A glutamine on a helix, flanked by leucine, methionine and alanine, gave a polar centre to an otherwise greasy patch on the target, a GNAT family acetyltransferase from Cystobacterineae. The binder was a nanobody, numbered here sequentially along its chain, as is the target. All structures and outcomes described here were computed predictions, and none was measured in an experiment.

Target sequence: MPSLRPVHPTDDAFLFKLYASTRQDLAHLGLAEPQKELLLRMQWKAQWQSYSSRYPGSAPQLVLVNGQPVGRLWVARVPGELRVMDISLLPEHRGAGLGTGLLRALQQEATAAGTPVRLSVAHDNPARRLYERLGFTRREGGTALAEPFLLLEWTPPAAPTAASSPAPRPPSE

Starting nanobody: QLQLVESGGGLVQAGGSMRLSCAASRNIDYLEVGWHRQAPGKQRELVAKILLDVTKYADSVKGRFTISRDNTKNTVYLQMNSLKVEDTAVYYCAAWDFGGKRFYWGQGTQVTVSS

Co-folded model of the target and the binder:
Amino acid sequence: MPSLRPVHPTDDAFLFKLYASTRQDLAHLGLAEPQKELLLRMQWKAQWQSYSSRYPGSAPQLVLVNGQPVGRLWVARVPGELRVMDISLLPEHRGAGLGTGLLRALQQEATAAGTPVRLSVAHDNPARRLYERLGFTRREGGTALAEPFLLLEWTPPAAPTAASSPAPRPPSE
Amino acid sequence: QLQLVESGGGLVQAGGSMRLSCAASRNIDYLEVGWHRQAPGKQRELVAKILLDVTKYADSVKGRFTISRDNTKNTVYLQMNSLKVEDTAVYYCAAWDFGGKRFYWGQGTQVTVSS
Repeated sequence: MPSLRPVHPTDDAFLFKLYASTRQDLAHLGLAEPQKELLLRMQWKAQWQSYSSRYPGSAPQLVLVNGQPVGRLWVARVPGELRVMDISLLPEHRGAGLGTGLLRALQQEATAAGTPVRLSVAHDNPARRLYERLGFTRREGGTALAEPFLLLEWTPPAAPTAASSPAPRPPSE
Repeated sequence: QLQLVESGGGLVQAGGSMRLSCAASRNIDYLEVGWHRQAPGKQRELVAKILLDVTKYADSVKGRFTISRDNTKNTVYLQMNSLKVEDTAVYYCAAWDFGGKRFYWGQGTQVTVSS
């Protein structure tokens, strides 16, 4: 039973903790904790700035369970696609169906809009299995070999019969 | 957007030394930057990479190659010593932007080691 709310400035401490929890890859560097925190803060600010400038009409949402922040969902809704820029959960809330529920809700929204859902995932990210199980398929990313990210896409199925007429939209406003 | 420009390649005799440079168009302090190479008929392979002061090398170049960075010049270097004919390849600079989830490649510079 997760809920979503807009991110507020008072959420920064949680959001940084969430970001840090996604960066297990830094553990192998042997950095002292102050250096690691500095690097994480620099990269977290760079990510935020990049997402905000790339999709200025989008806004991140907190994922809440029983009123407690457990994750972030950042989706851009642009012509021709629903782009998932971030879907992240604290480690203790992973593997319990929350990510699946969020993605299925996005797939339902995308079906109603007649657009694909797209995302990029690191080559070694365990979440790949979930995306593939939900019917996401790899798209050519348009980059050379050794690309560390995969572009994945989910396309709505063809509409069912009568109620499914060629997905006509309500008349234009 | 990030542009990477390699320089310093060319012809060198076996046993010689050469230094490659990778100039970035903007600050790269928080990026992982590295050198890759592709010999004729082979797949592109990692040679060396650096994030902050932490370095990693392919086994084939350990002890001979040194990666370093000068953040005041937004530049990463590859010092190549004791060059062997098998080091002949096109060398590419690459950078990993964790924030933007993007990987950037330079255009490459040819290194040719003659016997």

That glutamine was Gln43. In the starting model, the binder's Tyr30 in CDR1 lay across it and the neighbouring Met42 and Ala46. From CDR2, Leu51 and Leu52 met the target's Leu39, and Val54 met its Leu29 and Leu31. In CDR3, Phe98 reached the target's Arg23 and Gln43, while Trp96, Lys101 and Phe103 gathered around a target loop bearing Pro148 and Phe149.

In the first trial, with tyrosine in place of Leu51, the complex was predicted to form less readily. Leucine had rested against the target's Leu39, whereas the variant could not be placed reliably. A rigid, hydroxyl-bearing ring probably suited this aliphatic contact poorly.

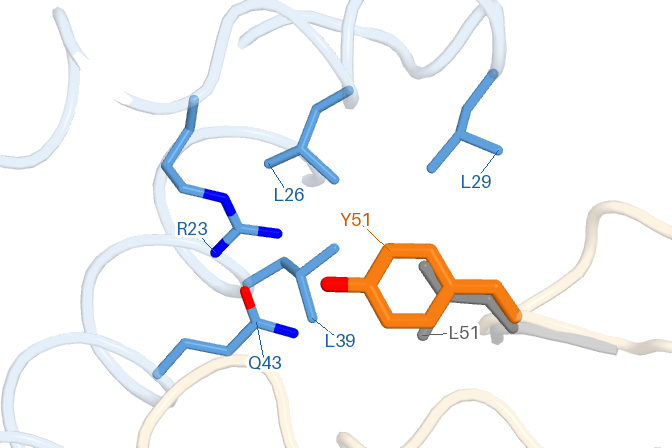
Tyrosine (orange) in place of Leu51 (gray), laid onto the earlier pose, with target Leu26, Leu29 and Leu39 (blue). Each close-up shows one of several predicted models, with close polar atoms joined by dashes; a bond that most other predictions lack is treated as absent in the text.

For valine in place of Gly99, the predicted binding outlook was neutral. Glycine had only grazed the target's Gln43, Gln47 and Tyr51. Valine pressed against both glutamines, but the binder shifted. Among other changes, its Phe98 gained a backbone hydrogen bond to target Arg23, while its Tyr30 lost the one to Gln43. Gains and losses apparently cancelled.

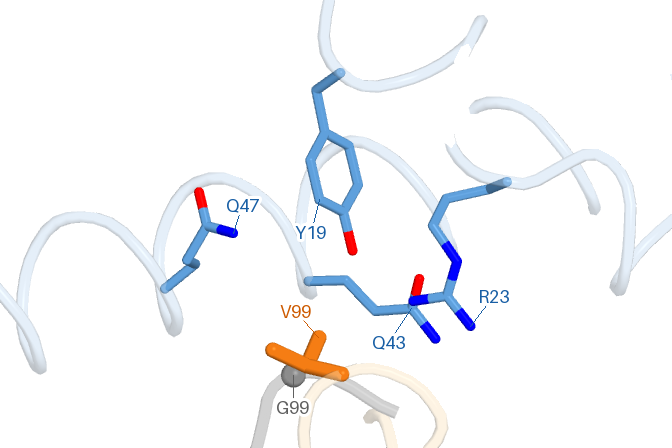
Valine in place of Gly99, with the old binder laid onto the new pose, near target Gln43 and Gln47.

Leucine in place of Phe103 left predicted binding essentially unaffected. Both side chains lay against the target's Pro148, suggesting that this contact did not require an aromatic ring.

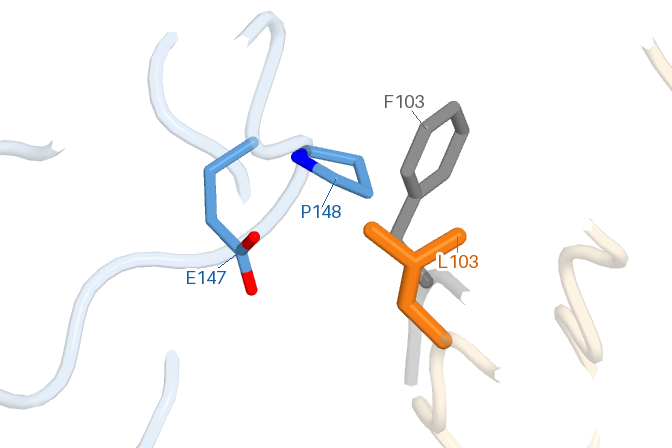
Leucine in place of Phe103, with target Glu147 and Pro148.

After receiving phenylalanine in place of Trp96, the binder was expected to bind much as before. The smaller ring still met the target's Pro148 and Phe149, so the extra bulk of the indole seemed to add little.

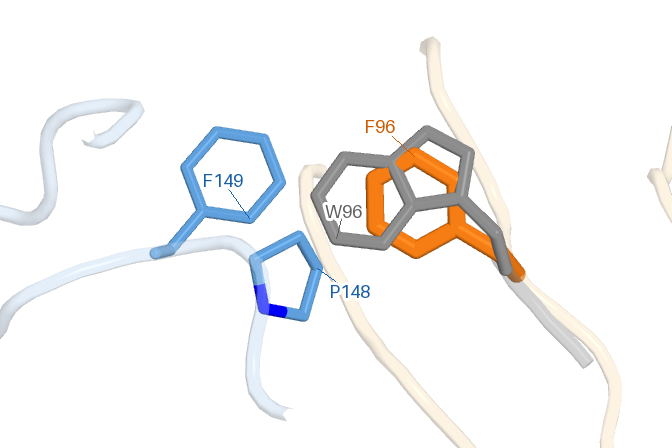
Phenylalanine in place of Trp96, with target Pro148 and Phe149.

With arginine in place of Phe103, computed binding came out about equal to that of the running best. Arginine also leaned on the target's Pro148, plausibly through the hydrocarbon part of its side chain, and its charge brought no evident advantage.

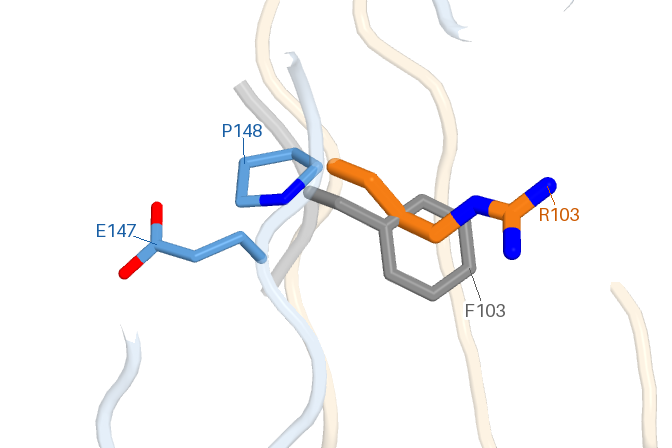
Arginine in place of Phe103, with target Glu147 and Pro148.

Glutamate in place of Leu51 made the nanobody a worse binder in the prediction. The leucine had touched the target's Leu39, but no dependable arrangement emerged for the variant. A carboxylate is costly to remove from water, and a leucine partner would offer nothing in return.

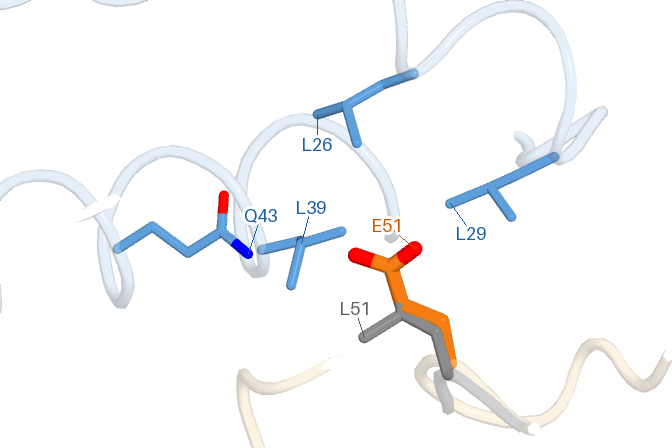
Glutamate in place of Leu51, with target Leu26, Leu29 and Leu39.

When the binder carried lysine in place of Arg102, the complex was predicted to form about as readily. Either residue only brushed the target's Phe149, and the positive charge was conserved. A new backbone hydrogen bond from binder Gly100 to target Arg54 brought no net gain.

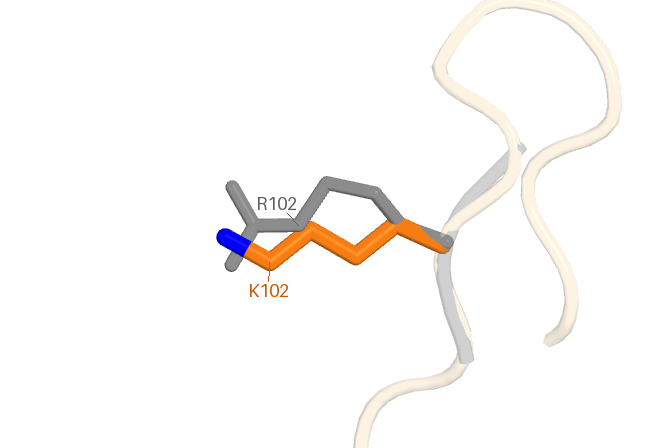
Lysine in place of Arg102, with no target residue near enough to draw.

The computed outlook for arginine in place of Tyr30 was negative. Tyrosine had covered the target's Met42, Gln43 and Ala46, with a backbone hydrogen bond to Gln43. The variant's position was uncertain, but a flexible, charged chain was probably a poor replacement for a flat ring against this helix.

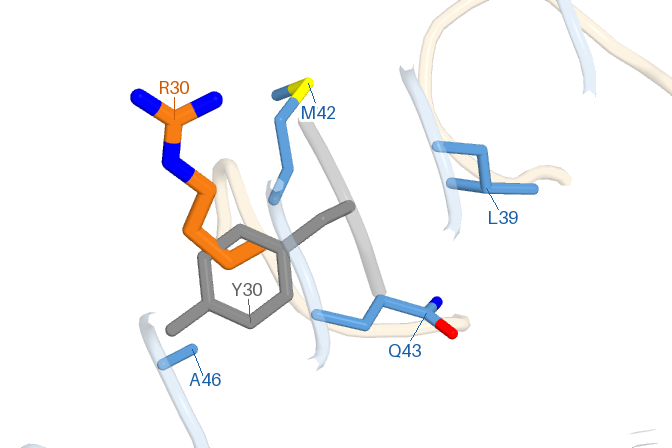
Arginine in place of Tyr30, with target Met42, Gln43 and Ala46.

The verdict on tryptophan in place of Phe103 was poorer predicted binding. Phenylalanine had sat on the target's Pro148, whereas the variant found no convincing fit. Since leucine and arginine had been tolerated, the broad, rigid indole may have been too bulky.

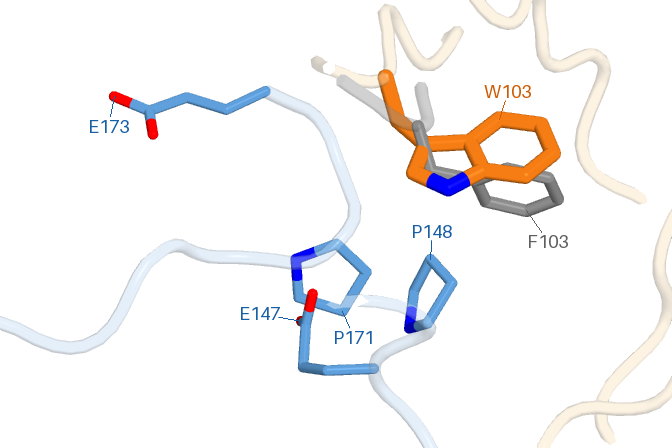
Tryptophan in place of Phe103, with target Glu147, Pro148, Pro171 and Glu173.

Given tyrosine in place of Gly99, the binder was expected to hold more loosely. Glycine had sat just within reach of the target's Gln43, Gln47 and Tyr51, probably leaving too little room for a ring. No trustworthy complex emerged, and the starting design was still the running best.

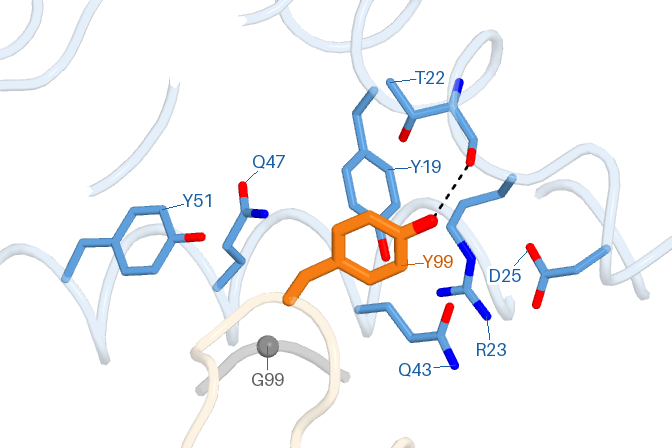
Tyrosine in place of Gly99, with target Tyr19, Arg23, Gln43, Gln47 and Tyr51.

With alanine in place of Gly99, predicted binding came out stronger than for the running best. Alanine nestled against the target's Gln43 and Gln47 and made backbone hydrogen bonds to Gln47 and Tyr51. Binder Lys101 gained contact with target Ser120, although binder Phe98 left Gln43. A methyl group seemed enough to fill the gap without the shift seen with valine. The substitution was carried forward.

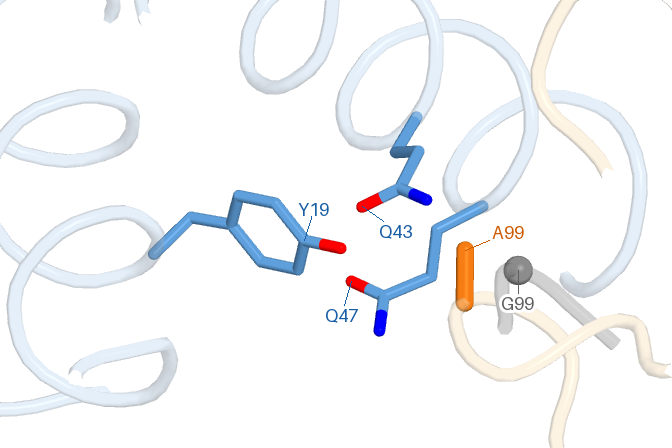
Alanine in place of Gly99, with target Tyr19, Gln43 and Gln47.

Phenylalanine in place of Leu52 made the modelled binding far worse. In the running best, leucine had fitted against the target's Leu31 and Leu39, but the variant could not be positioned with any certainty. Both side chains are hydrophobic, so size or shape was the likelier problem.

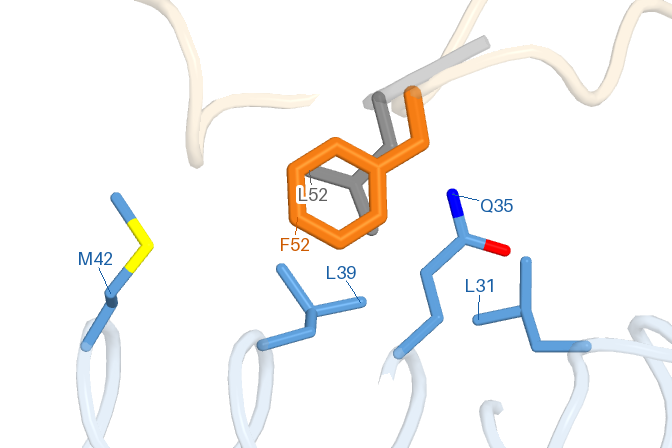
Phenylalanine in place of Leu52, with target Leu31, Gln35, Leu39 and Met42.

When the binder carried alanine in place of Trp96, the complex was predicted to form more readily. Tryptophan had lain against the target's Pro148 and Phe149, whereas alanine scarcely reached Pro148. However, binder Phe98 now met that proline and binder Phe103 met target Glu147, although Ala99 no longer pressed on target Gln47. Removing bulk may have let CDR3 settle against the target loop. This variant became the running best.

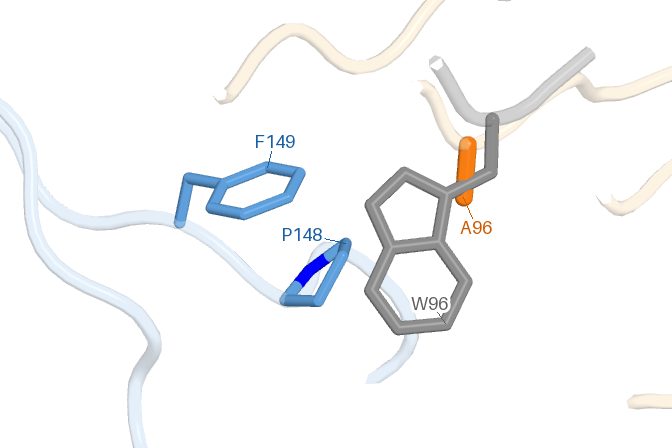
Alanine in place of Trp96, with target Pro148 and Phe149.

For leucine in place of Tyr30, the predicted outlook was strongly negative. Leucine kept contact with the target's Met42 but lost Gln43, Ala46 and the backbone hydrogen bond. Farther away, binder Leu52 parted from target Leu31, and binder Trp105 from target Ala146. The ring thus appeared to help seat the whole nanobody.

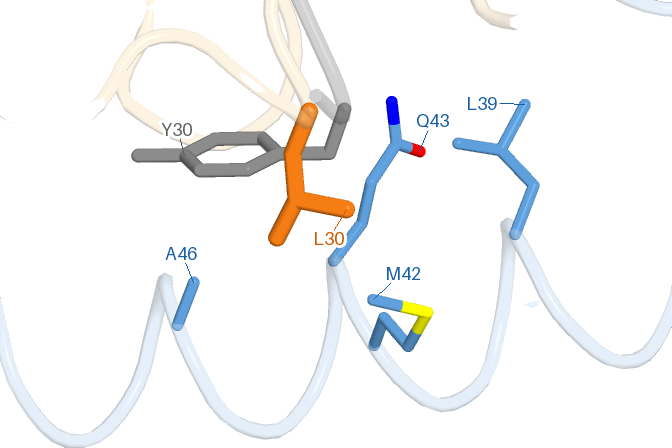
Leucine in place of Tyr30, with target Met42, Gln43 and Ala46.

The result of methionine in place of Tyr30 was far poorer predicted binding. Tyrosine's hold on the target's Met42, Gln43 and Ala46 gave way to an ill-defined complex. As with leucine, hydrophobicity alone seemed unable to replace a broad aromatic face.

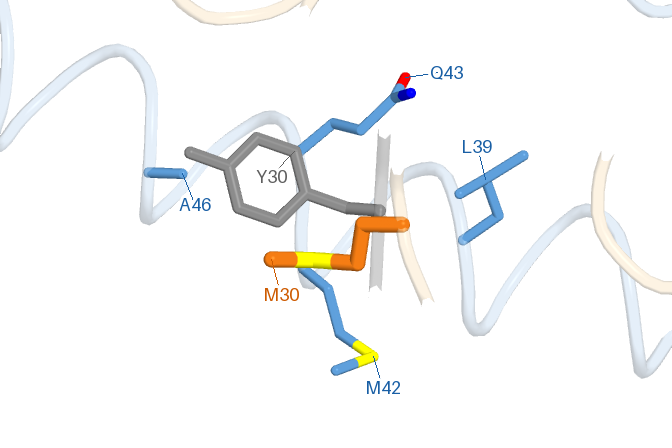
Methionine in place of Tyr30, with target Met42, Gln43 and Ala46.

After receiving glycine in place of Asp97, the binder was expected to bind far more loosely. Aspartate had only skimmed the target's Phe149, and the variant had no reliable placement, so the contacts did not explain the loss. Glycine may have made CDR3 too flexible.

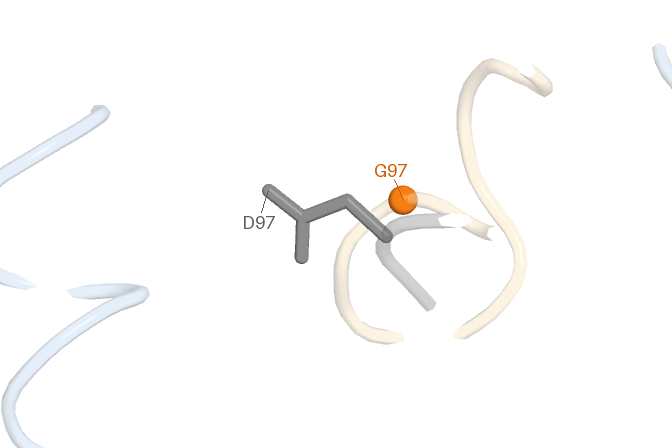
Glycine in place of Asp97, with no target residue near enough to draw.

With isoleucine in place of Gly100, computed binding came out stronger than for the running best. Glycine had hardly touched the target's Tyr51 and Arg54, whereas isoleucine lay against Gln47 and Tyr51, presumably burying surface that had been left open. Binder Ala99 again pressed on target Gln47 but lost its backbone hydrogen bond to Tyr51. Binder Lys101 gained one to target Ser120, and Phe98 left target Pro148. The substitution was kept.

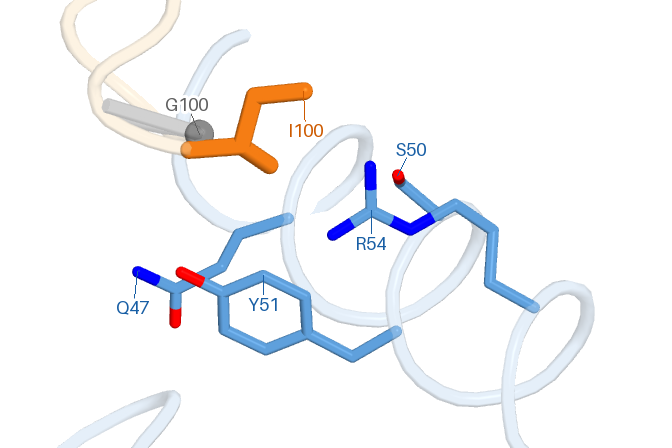
Isoleucine in place of Gly100, with target Gln47, Ser50, Tyr51 and Arg54.

Glutamine in place of Ala99 made the nanobody a far worse binder in the prediction. It retained alanine's contacts with the target's Gln43 and Gln47 and added hydrogen bonds to Tyr19, Gln43 and Tyr51, while binder Lys101 lost its backbone bond to target Ser120. These contacts did not account for so large a decline. Burying a long polar side chain may have cost more than its new bonds repaid.

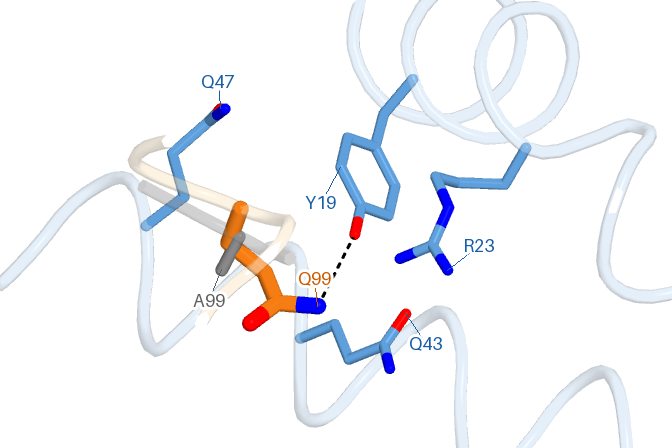
Glutamine in place of Ala99, with target Tyr19, Arg23, Gln43 and Gln47.

The best design of the series carried alanine in place of Trp96, alanine in place of Gly99 and isoleucine in place of Gly100. It was predicted to bind far better than the start, and its interface was modelled with confidence.

Final nanobody: QLQLVESGGGLVQAGGSMRLSCAASRNIDYLEVGWHRQAPGKQRELVAKILLDVTKYADSVKGRFTISRDNTKNTVYLQMNSLKVEDTAVYYCAAADFAIKRFYWGQGTQVTVSS

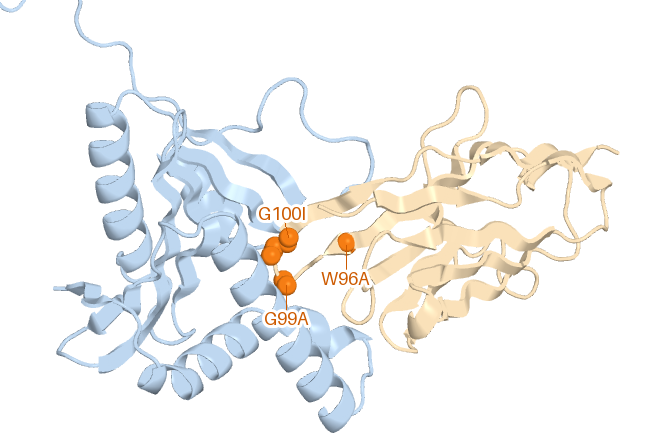
The whole final complex, with the target pale blue, the binder pale orange and the side chains that differ from the start as orange spheres.

Against the target's helical surface, the predictions favored tyrosine at binder position 30, spanning target Met42, Gln43 and Ala46, over arginine, leucine or methionine. They favored leucines at binder positions 51 and 52 against target Leu39, where the aromatic replacements and a negative charge at 51 fared worse. Beside target Gln43, Gln47 and Tyr51, they preferred a small alanine at 99 followed by a hydrophobic isoleucine at 100. Valine at 99 gave no gain, and the larger tyrosine and glutamine were best avoided, even when hydrogen bonds were added.

At the target loop from Glu147 to Phe149, the predictions favored alanine over a ring at binder position 96, and accepted phenylalanine, leucine or arginine at 103, but not tryptophan. The binder's Phe98, Lys101 and framework Trp105 also met this loop, though they were never varied. Binder position 102 took either arginine or lysine, whereas Asp97, despite its scant contact with the target, was better kept than exchanged for glycine.